# Editing a minibinder against a Ralstonia DUF7673 protein

The target is a DUF7673 domain-containing protein from Ralstonia, possibly just one domain of it.

Target sequence: MEHLSAFHEGDTDAQRAAEIRAQDENDGLDSLKRLFDLANGSSGQCRHVARFLLGLYNGTRFPFDLTDFRCVDASIFEDMMRVLRMDSRPRAEVHTYFPRGGERFEQLAQDWNLYKTEWEPAGSGFTRRRSAYRLDIEAGVRGETLVWKWSVSRWGGDSKKVASGAAWSAESAKYEIDAWFERGGETPYED

Starting binder sequence: MNFKKYKDPEDLSKKEKYEVLIQFIRAQENPKKEEEFIKSLGLKDTEELQKYMVRLIRELKKR

The predicted pose of the binder on its target:
């Protein structure tokens, strides 16, 4: 049965590998289309899917956190795995499978506010954008001493501050902001 | 420049105050830049820089 295909043309491991890659691409493409439609939704899982797709599109500009896999339903996770298998030996970049794919992936990043930037001087301190957050550090004075006040705000209509603190140096303020993110975004004081 | 060029913060123009503040902010990126900035202001050490910047920031916040 399977013996006939192996014998017919002197098949090689290279031909078999090419067939596997083609199958992986076919399976992955259907999953990719489903994930892209989902990423344009509005639920919490949709954000994780958008981050996954943007990570494949450009991992340097859009770093992806592997723990996001824990935040999606099993069927979505399986679609992600099919896309990863396809993209592990890609015939094309993920965005090229879509009409105007580059524009649509950039719009996806804008819609979810996912552009990453570095710390930049701004006014009396530093500013940075990280995912859906605006991060600010400002030099100020407390008594006879410099202090570095930091804040984390969400982008959007009200731009609400979700965390704040103060430090004795700009570098310490950056560290405290990073620590806030490592704790999952909860307020850093409680003890 | 090979000699002290700084003025007291209260004597700087508004434009000069902002220029100094911007340089101070950039100097926070690493200790070598901070050391060079201290010397460029004709100051002795980090403590003098802090006092200088406290005065400067107070001047910038006056209305």
């Amino acid at each position: 049965m399977e013996h006939l295909s192996a014998f017919h043309e002197g098949d090689t491991d290279a031909q078999r590998a090419a067939e596997i890659r083609a199958q992986d691409e076919n399976d992955g493409l259907d999953s990719l289309k489903r994930l892209f439609d989902l990423a344009n939704g509005s639920s919490g899982q949709c954000r994780h899917v958008a981050r996954f797709l943007l990570g494949l599109y450009n991992g340097t500009r859009f770093p992806f956190d592997l723990t996001d896999f824990r935040c999606v339903d099993a069927s979505i996770f399986e679609d992600m795995m099919r896309v990863l298998r396809m993209d592990s030996r890609p015939r094309a970049e993920v965005h090229t499978y879509f009409p105007r794919g580059g524009e649509r992936f950039e719009q996806l990043a804008q819609d979810w506010n996912l552009y990453k930037t570095e710390w930049e001087p701004a006014g009396s301190g530093f500013t940075r954008r990280r995912s859906a957050y605006r991060l600010d550090i400002e030099a100020g004075v407390r008594g006879e001493t410099l202090v570095w006040k930091w804040s984390v705000s969400r982008w959007g209509g009200d731009s609400k501050k979700v965390a704040s603190g103060a430090a004795w140096s700009a570098e310490s303020a950056k560290y405290e902001i990073d620590a806030w993110f490592e704790r999952g975004g909860e307020t850093p004081y409680e003890d | 420049m090979n000699f002290k060029k700084y003025k007291d913060p209260e004597d700087l123009s508004k434009k000069e105050k902002y220029e100094v503040l911007i340089q101070f902010i950039r100097a926070q990126e690493n200790p070598k830049k901070e050391e060079e900035f201290i010397k460029s202001l004709g100051l002795k050490d980090t403590e003098e820089l802090q006092k200088y910047m406290v005065r400067l920031i107070r001047e910038l916040k006056k209305r």

All structures and binding effects here are computational predictions, not experimental measurements.

## Mutant 1

With p.Ile25Asp + p.Ile57Trp, predicted affinity falls sharply. In the starting binder, Ile25 on helix 1 rests against the target's Pro121, Ser124, Gly125, Phe126 and Trp148, while Ile57 on helix 3 meets target Val141. The mutant cannot be placed reliably. Burying a charge at 25 or crowding the interface at 57 could each be responsible. The starting design remains the current lead.

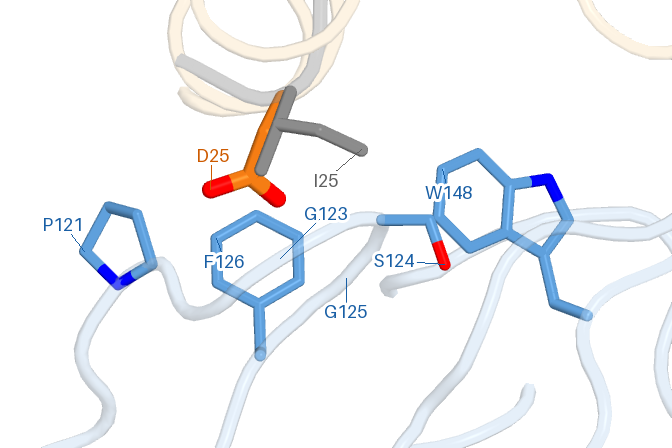
The p.Ile25Asp edit, overlaid on the earlier pose near target Pro121, Phe126 and Trp148, with the old side chain gray, the new one orange and target residues blue. Here and below, any dashes link polar atoms that lie close in one sampled model; the text goes by what most predictions agree on, which may be fewer bonds.

## Mutant 2

The edits p.Lys4Ser + p.Met53Ile + p.Arg58Lys leave predicted affinity about level. Binder position 4 lies in a loop without lasting target contact. On helix 3, Ile53 only grazes target Leu146, which methionine pressed against. Lys58 preserves arginine's salt bridge to target Glu144 and hydrogen bond to the Gly143 backbone, and adds contact with Val141. A small loss and gain may cancel. Nothing is kept.

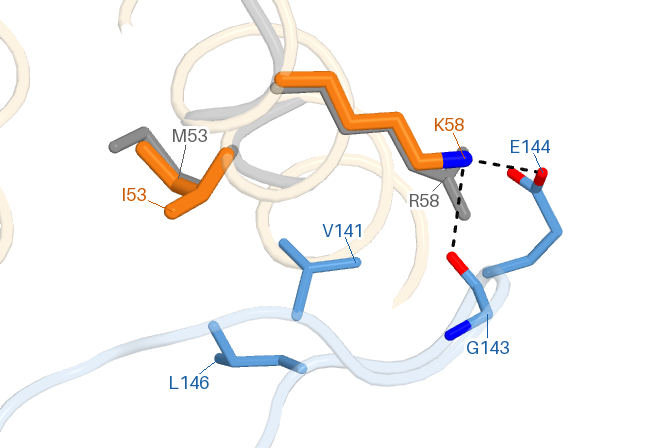
The p.Arg58Lys and p.Met53Ile edits near target Val141, Glu144 and Leu146, with the old binder overlaid on the new pose.

## Mutant 3

The pair p.Arg26Trp + p.Gln28Ala is expected to reduce affinity and is dropped. On binder helix 1, Arg26 lies against target Pro121, and Gln28 against Phe126 and Trp148. The mutant's binding position is uncertain. Alanine probably leaves those aromatic rings less covered, though the rigid new tryptophan could also interfere.

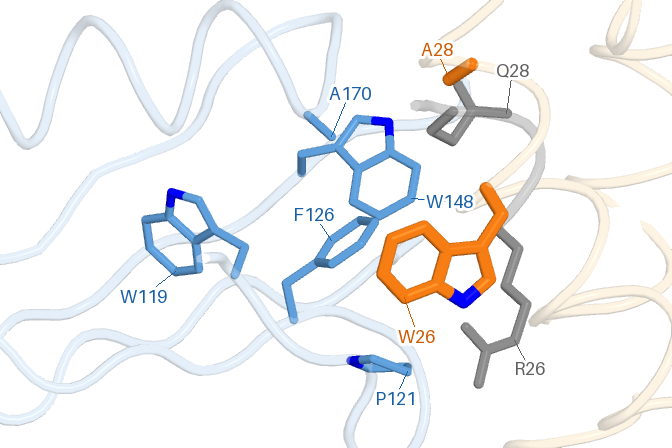
The p.Gln28Ala and p.Arg26Trp edits near target Pro121, Phe126 and Trp148.

## Mutant 4

Carrying p.Phe24Asn alone, the binder is predicted to bind far more weakly. Its Phe24, on helix 1, nestles against target Leu146 and Trp148; with asparagine, no dependable arrangement emerges. This single edit suggests that the greasy patch needs a large hydrophobic partner, which a small polar amide cannot replace. Phe24 stays.

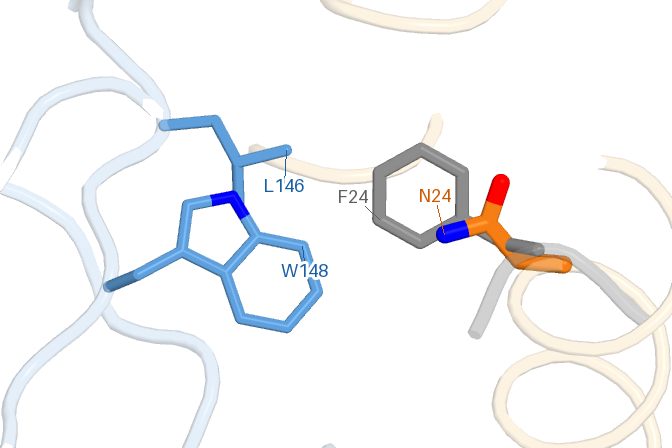
The p.Phe24Asn edit beside target Leu146 and Trp148.

## Mutant 5

The p.Ile22Ser mutant outperforms the current lead in silico and replaces it. Neither side chain at this helix 1 position consistently touches the target, so contacts do not explain the gain. An indirect effect on the binder's fold is possible.

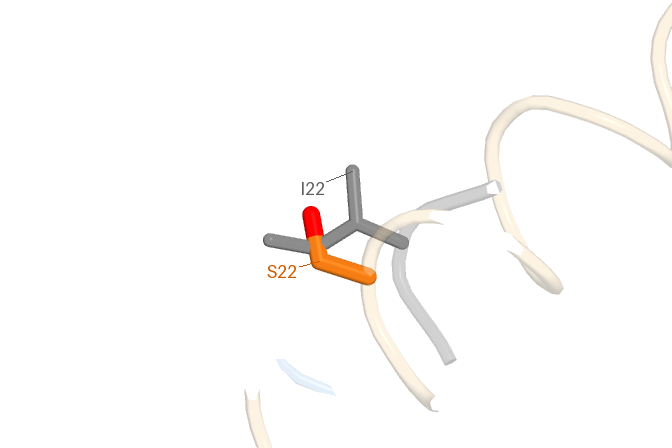
The p.Ile22Ser edit, with no target residue near enough to draw.

## Mutant 6

Together, p.Asp8Asn + p.Gln50Asn are expected to make little difference and are not retained. Binder loop position 8 has no regular target contact in either form. On helix 3, Asn50 meets target Leu146 as glutamine did, so a shorter amide apparently suffices.

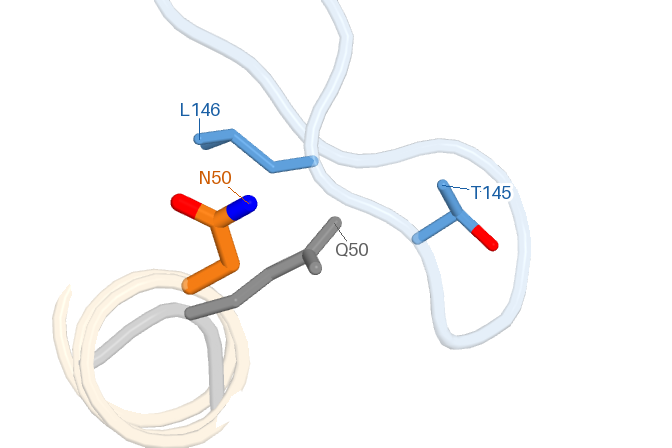
The p.Gln50Asn edit beside target Thr145 and Leu146.

## Mutant 7

The combination p.Gln28Met + p.Ile57His is expected to hurt badly. In the current lead, Gln28 covers target Phe126 and Trp148, and Ile57 covers Ala139 and Val141. The mutant has no trustworthy placement and is discarded. A polar histidine ring may suit those small aliphatic residues poorly, but methionine's share of the loss is unknown.

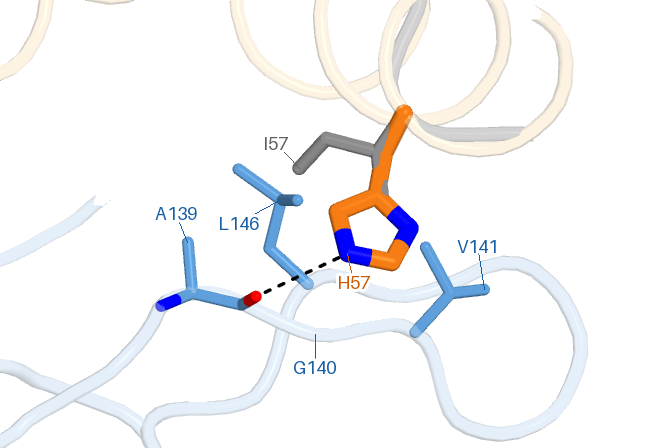
The p.Ile57His edit near target Ala139, Gly140 and Val141.

## Mutant 8

Predicted affinity rises with p.Ile25Val + p.Leu56Val, and both edits carry forward. The binder's Val25 keeps contact with target Pro121, Ser124, Gly125 and Phe126, but loses Trp148. Position 56, on helix 3, has no sustained target contact before or after. Valine retains isoleucine's branched, nonpolar character and may fit more comfortably, though either edit could supply the gain.

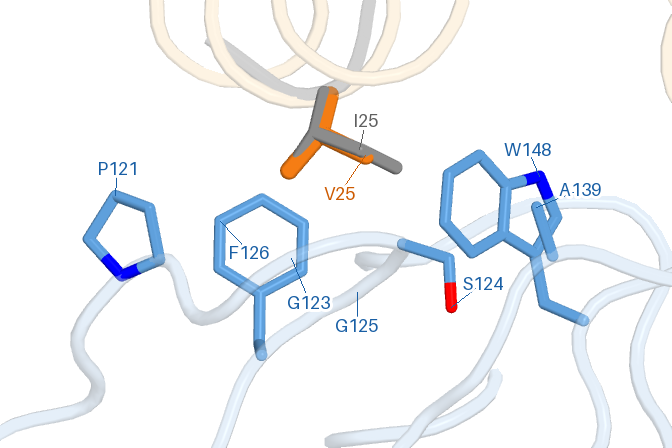
The p.Ile25Val edit near target Pro121, Ser124, Phe126 and Trp148.

## Mutant 9

Adding p.Phe37Met + p.Arg58Lys is expected to enhance affinity, and this mutant becomes the current lead. Neither residue at 37, on binder helix 2, holds a target contact. Lys58 again keeps the bonds to target Gly143 and Glu144 while gaining Val141, plausibly through its flexible hydrocarbon stem. The same lysine appeared in the neutral mutant 2, so it cannot take the credit alone.

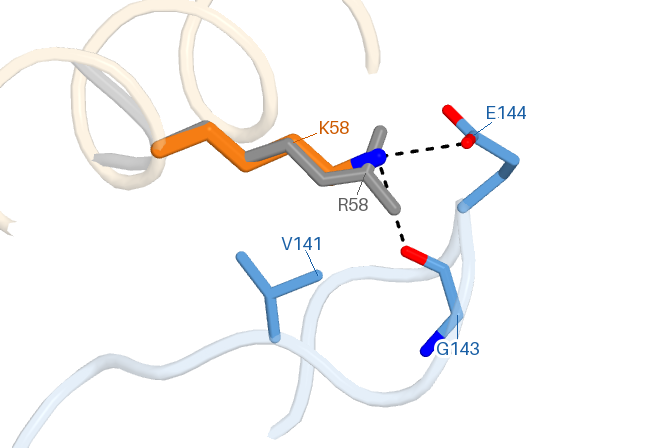
The p.Arg58Lys edit near target Val141, Gly143 and Glu144, with the old binder overlaid on the new pose.

## Mutant 10

With p.Lys15Arg, predicted affinity is essentially unchanged. This swap on binder helix 1 conserves positive charge, and neither side chain steadily engages the target. The current lead stands.

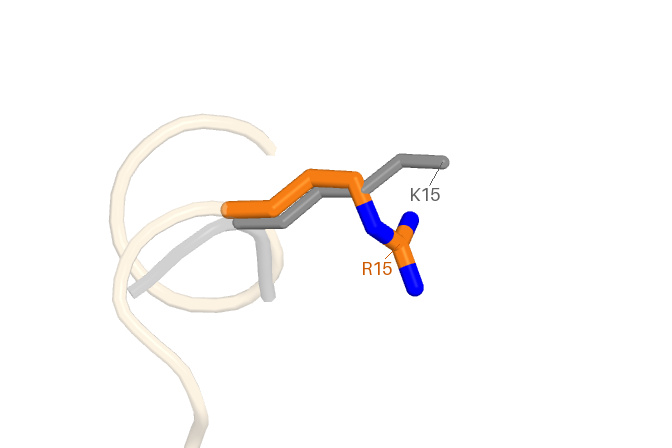
The p.Lys15Arg edit, with no target residue within drawing range.

## Mutant 11

The p.Asn2Asp + p.Glu47Asp mutant roughly ties the current lead in silico and is set aside. Binder positions 2, in a loop, and 47, on helix 3, lack persistent target contacts in both versions, which probably explains the tolerance.

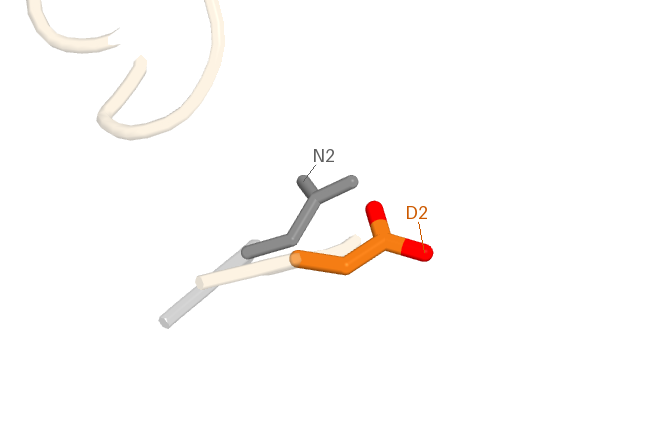
The p.Asn2Asp edit, with no target residue close enough to show.

## Mutant 12

With p.Leu21Phe + p.Lys58Arg, the binder underperforms in silico. On helix 1, Phe21 keeps leucine's contact with target Ser124 and adds Ala139. Arg58 still bonds to target Gly143 and Glu144 but gives up Val141, and binder Arg26 loses target Pro121. The larger ring may shift helix 1, although the two edits cannot be separated. Neither is kept.

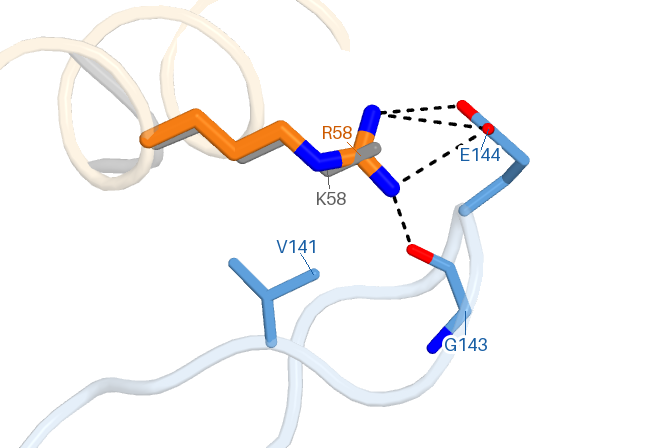
The p.Lys58Arg edit near target Val141, Gly143 and Glu144.

## Mutant 13

Predicted affinity falls steeply with p.Val25Asn + p.Glu36Leu + p.Ile57Leu, and the current lead stays. In that lead, Val25 covers target Pro121 and Ser124 through Phe126, Ile57 spans target Ala139 through Val141, and Glu36 on helix 2 makes no stable target contact. No convincing complex emerges for the mutant. A polar group at 25 is suspect, as in mutant 1, but both mutants also replace Ile57.

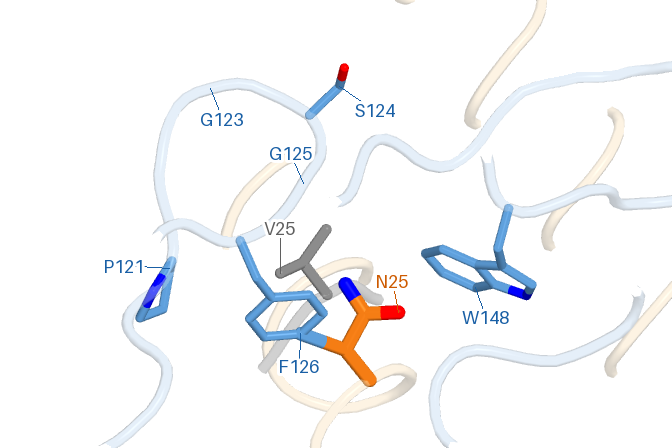
The p.Val25Asn edit near target Pro121, Ser124, Gly125 and Phe126.

## Mutant 14

The set p.Leu12Asn + p.Lys15Arg + p.Glu19Phe is expected to help, and all three enter the current lead. None of these binder positions, 12 in a loop and the others on helix 1, reliably touches the target before or after. Val25, however, gains contact with target Trp148, hinting that helix 1 settles differently. Since Arg15 was neutral alone, the gain probably involves the other edits.

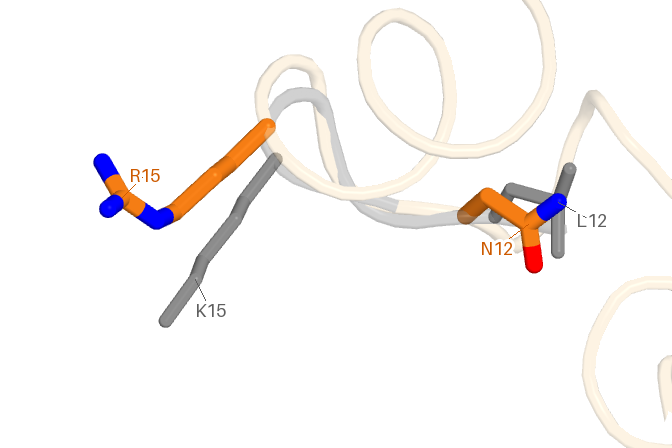
The p.Leu12Asn and p.Lys15Arg edits, with no target residue near enough to appear.

## Mutant 15

The p.Phe24Leu + p.Val25Ala mutant is predicted to bind much more weakly and is rejected. Binder Leu24 loses phenylalanine's hold on target Leu146 and Trp148, while Ala25 retains only Phe126 and Trp148. Binder Gln28 and Glu29 leave target Phe126, and Lys58 loses its hydrogen bond to Gly143. New contacts, from binder Tyr18 to target Gly123 and Ser124 and from binder Met53 to target Leu146, do not compensate. Shrinking two central side chains probably unseats the binder.

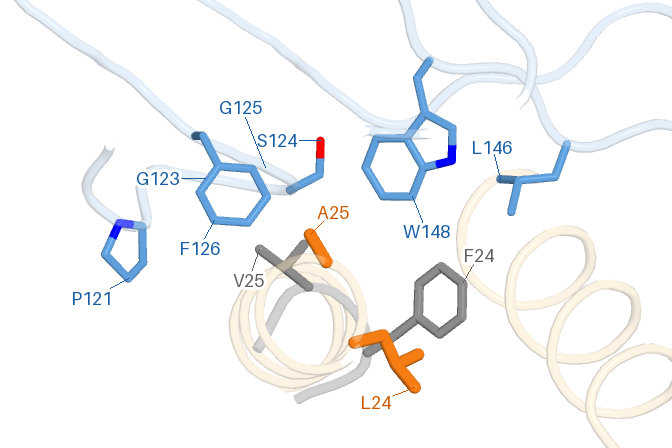
The p.Val25Ala and p.Phe24Leu edits near target Phe126, Leu146 and Trp148.

## What the predictions favor

The best design overall is mutant 14, with a confidently modelled interface and much higher predicted affinity than the start.

Final binder sequence: MNFKKYKDPEDNSKREKYFVLSQFVRAQENPKKEEEMIKSLGLKDTEELQKYMVRVIKELKKR

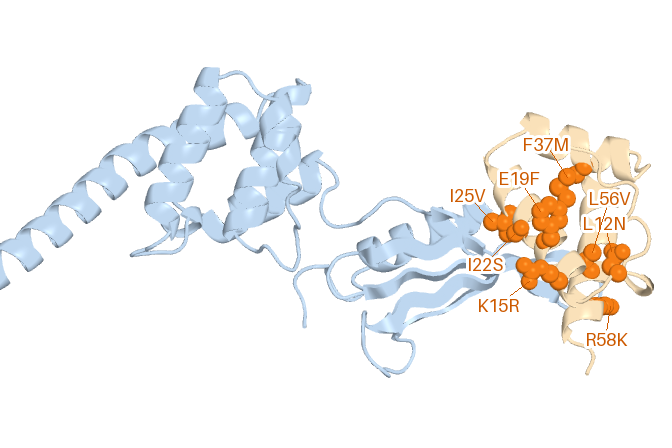
The final complex, with the target pale blue, the binder pale orange and side chains that differ from the start as orange spheres.

The predictions favor a hydrophobic center on binder helix 1: a large aromatic at 24 against target Leu146 and Trp148, and a branched aliphatic at 25 against Pro121, Ser124 through Phe126, and Trp148. Binder Leu21, Arg26, Gln28 and Glu29 line this patch.

On binder helix 3, Val54 and Ile57 flank target Val141, and either amide tried at 50 reaches target Leu146. Position 58 suits a positive side chain that bonds to target Glu144 and the Gly143 backbone, possibly lysine over arginine. Binder Lys61 initially pairs with target Glu138 but ends near the like-charged Lys149, an untested weak point.

Binder positions off the interface also merit attention, since several predicted gains involve them. Avoid polar or very small residues at 24 and 25, and be wary of replacing Gln28 or Ile57: every mutant that does so fares worse in silico, though always with other edits present.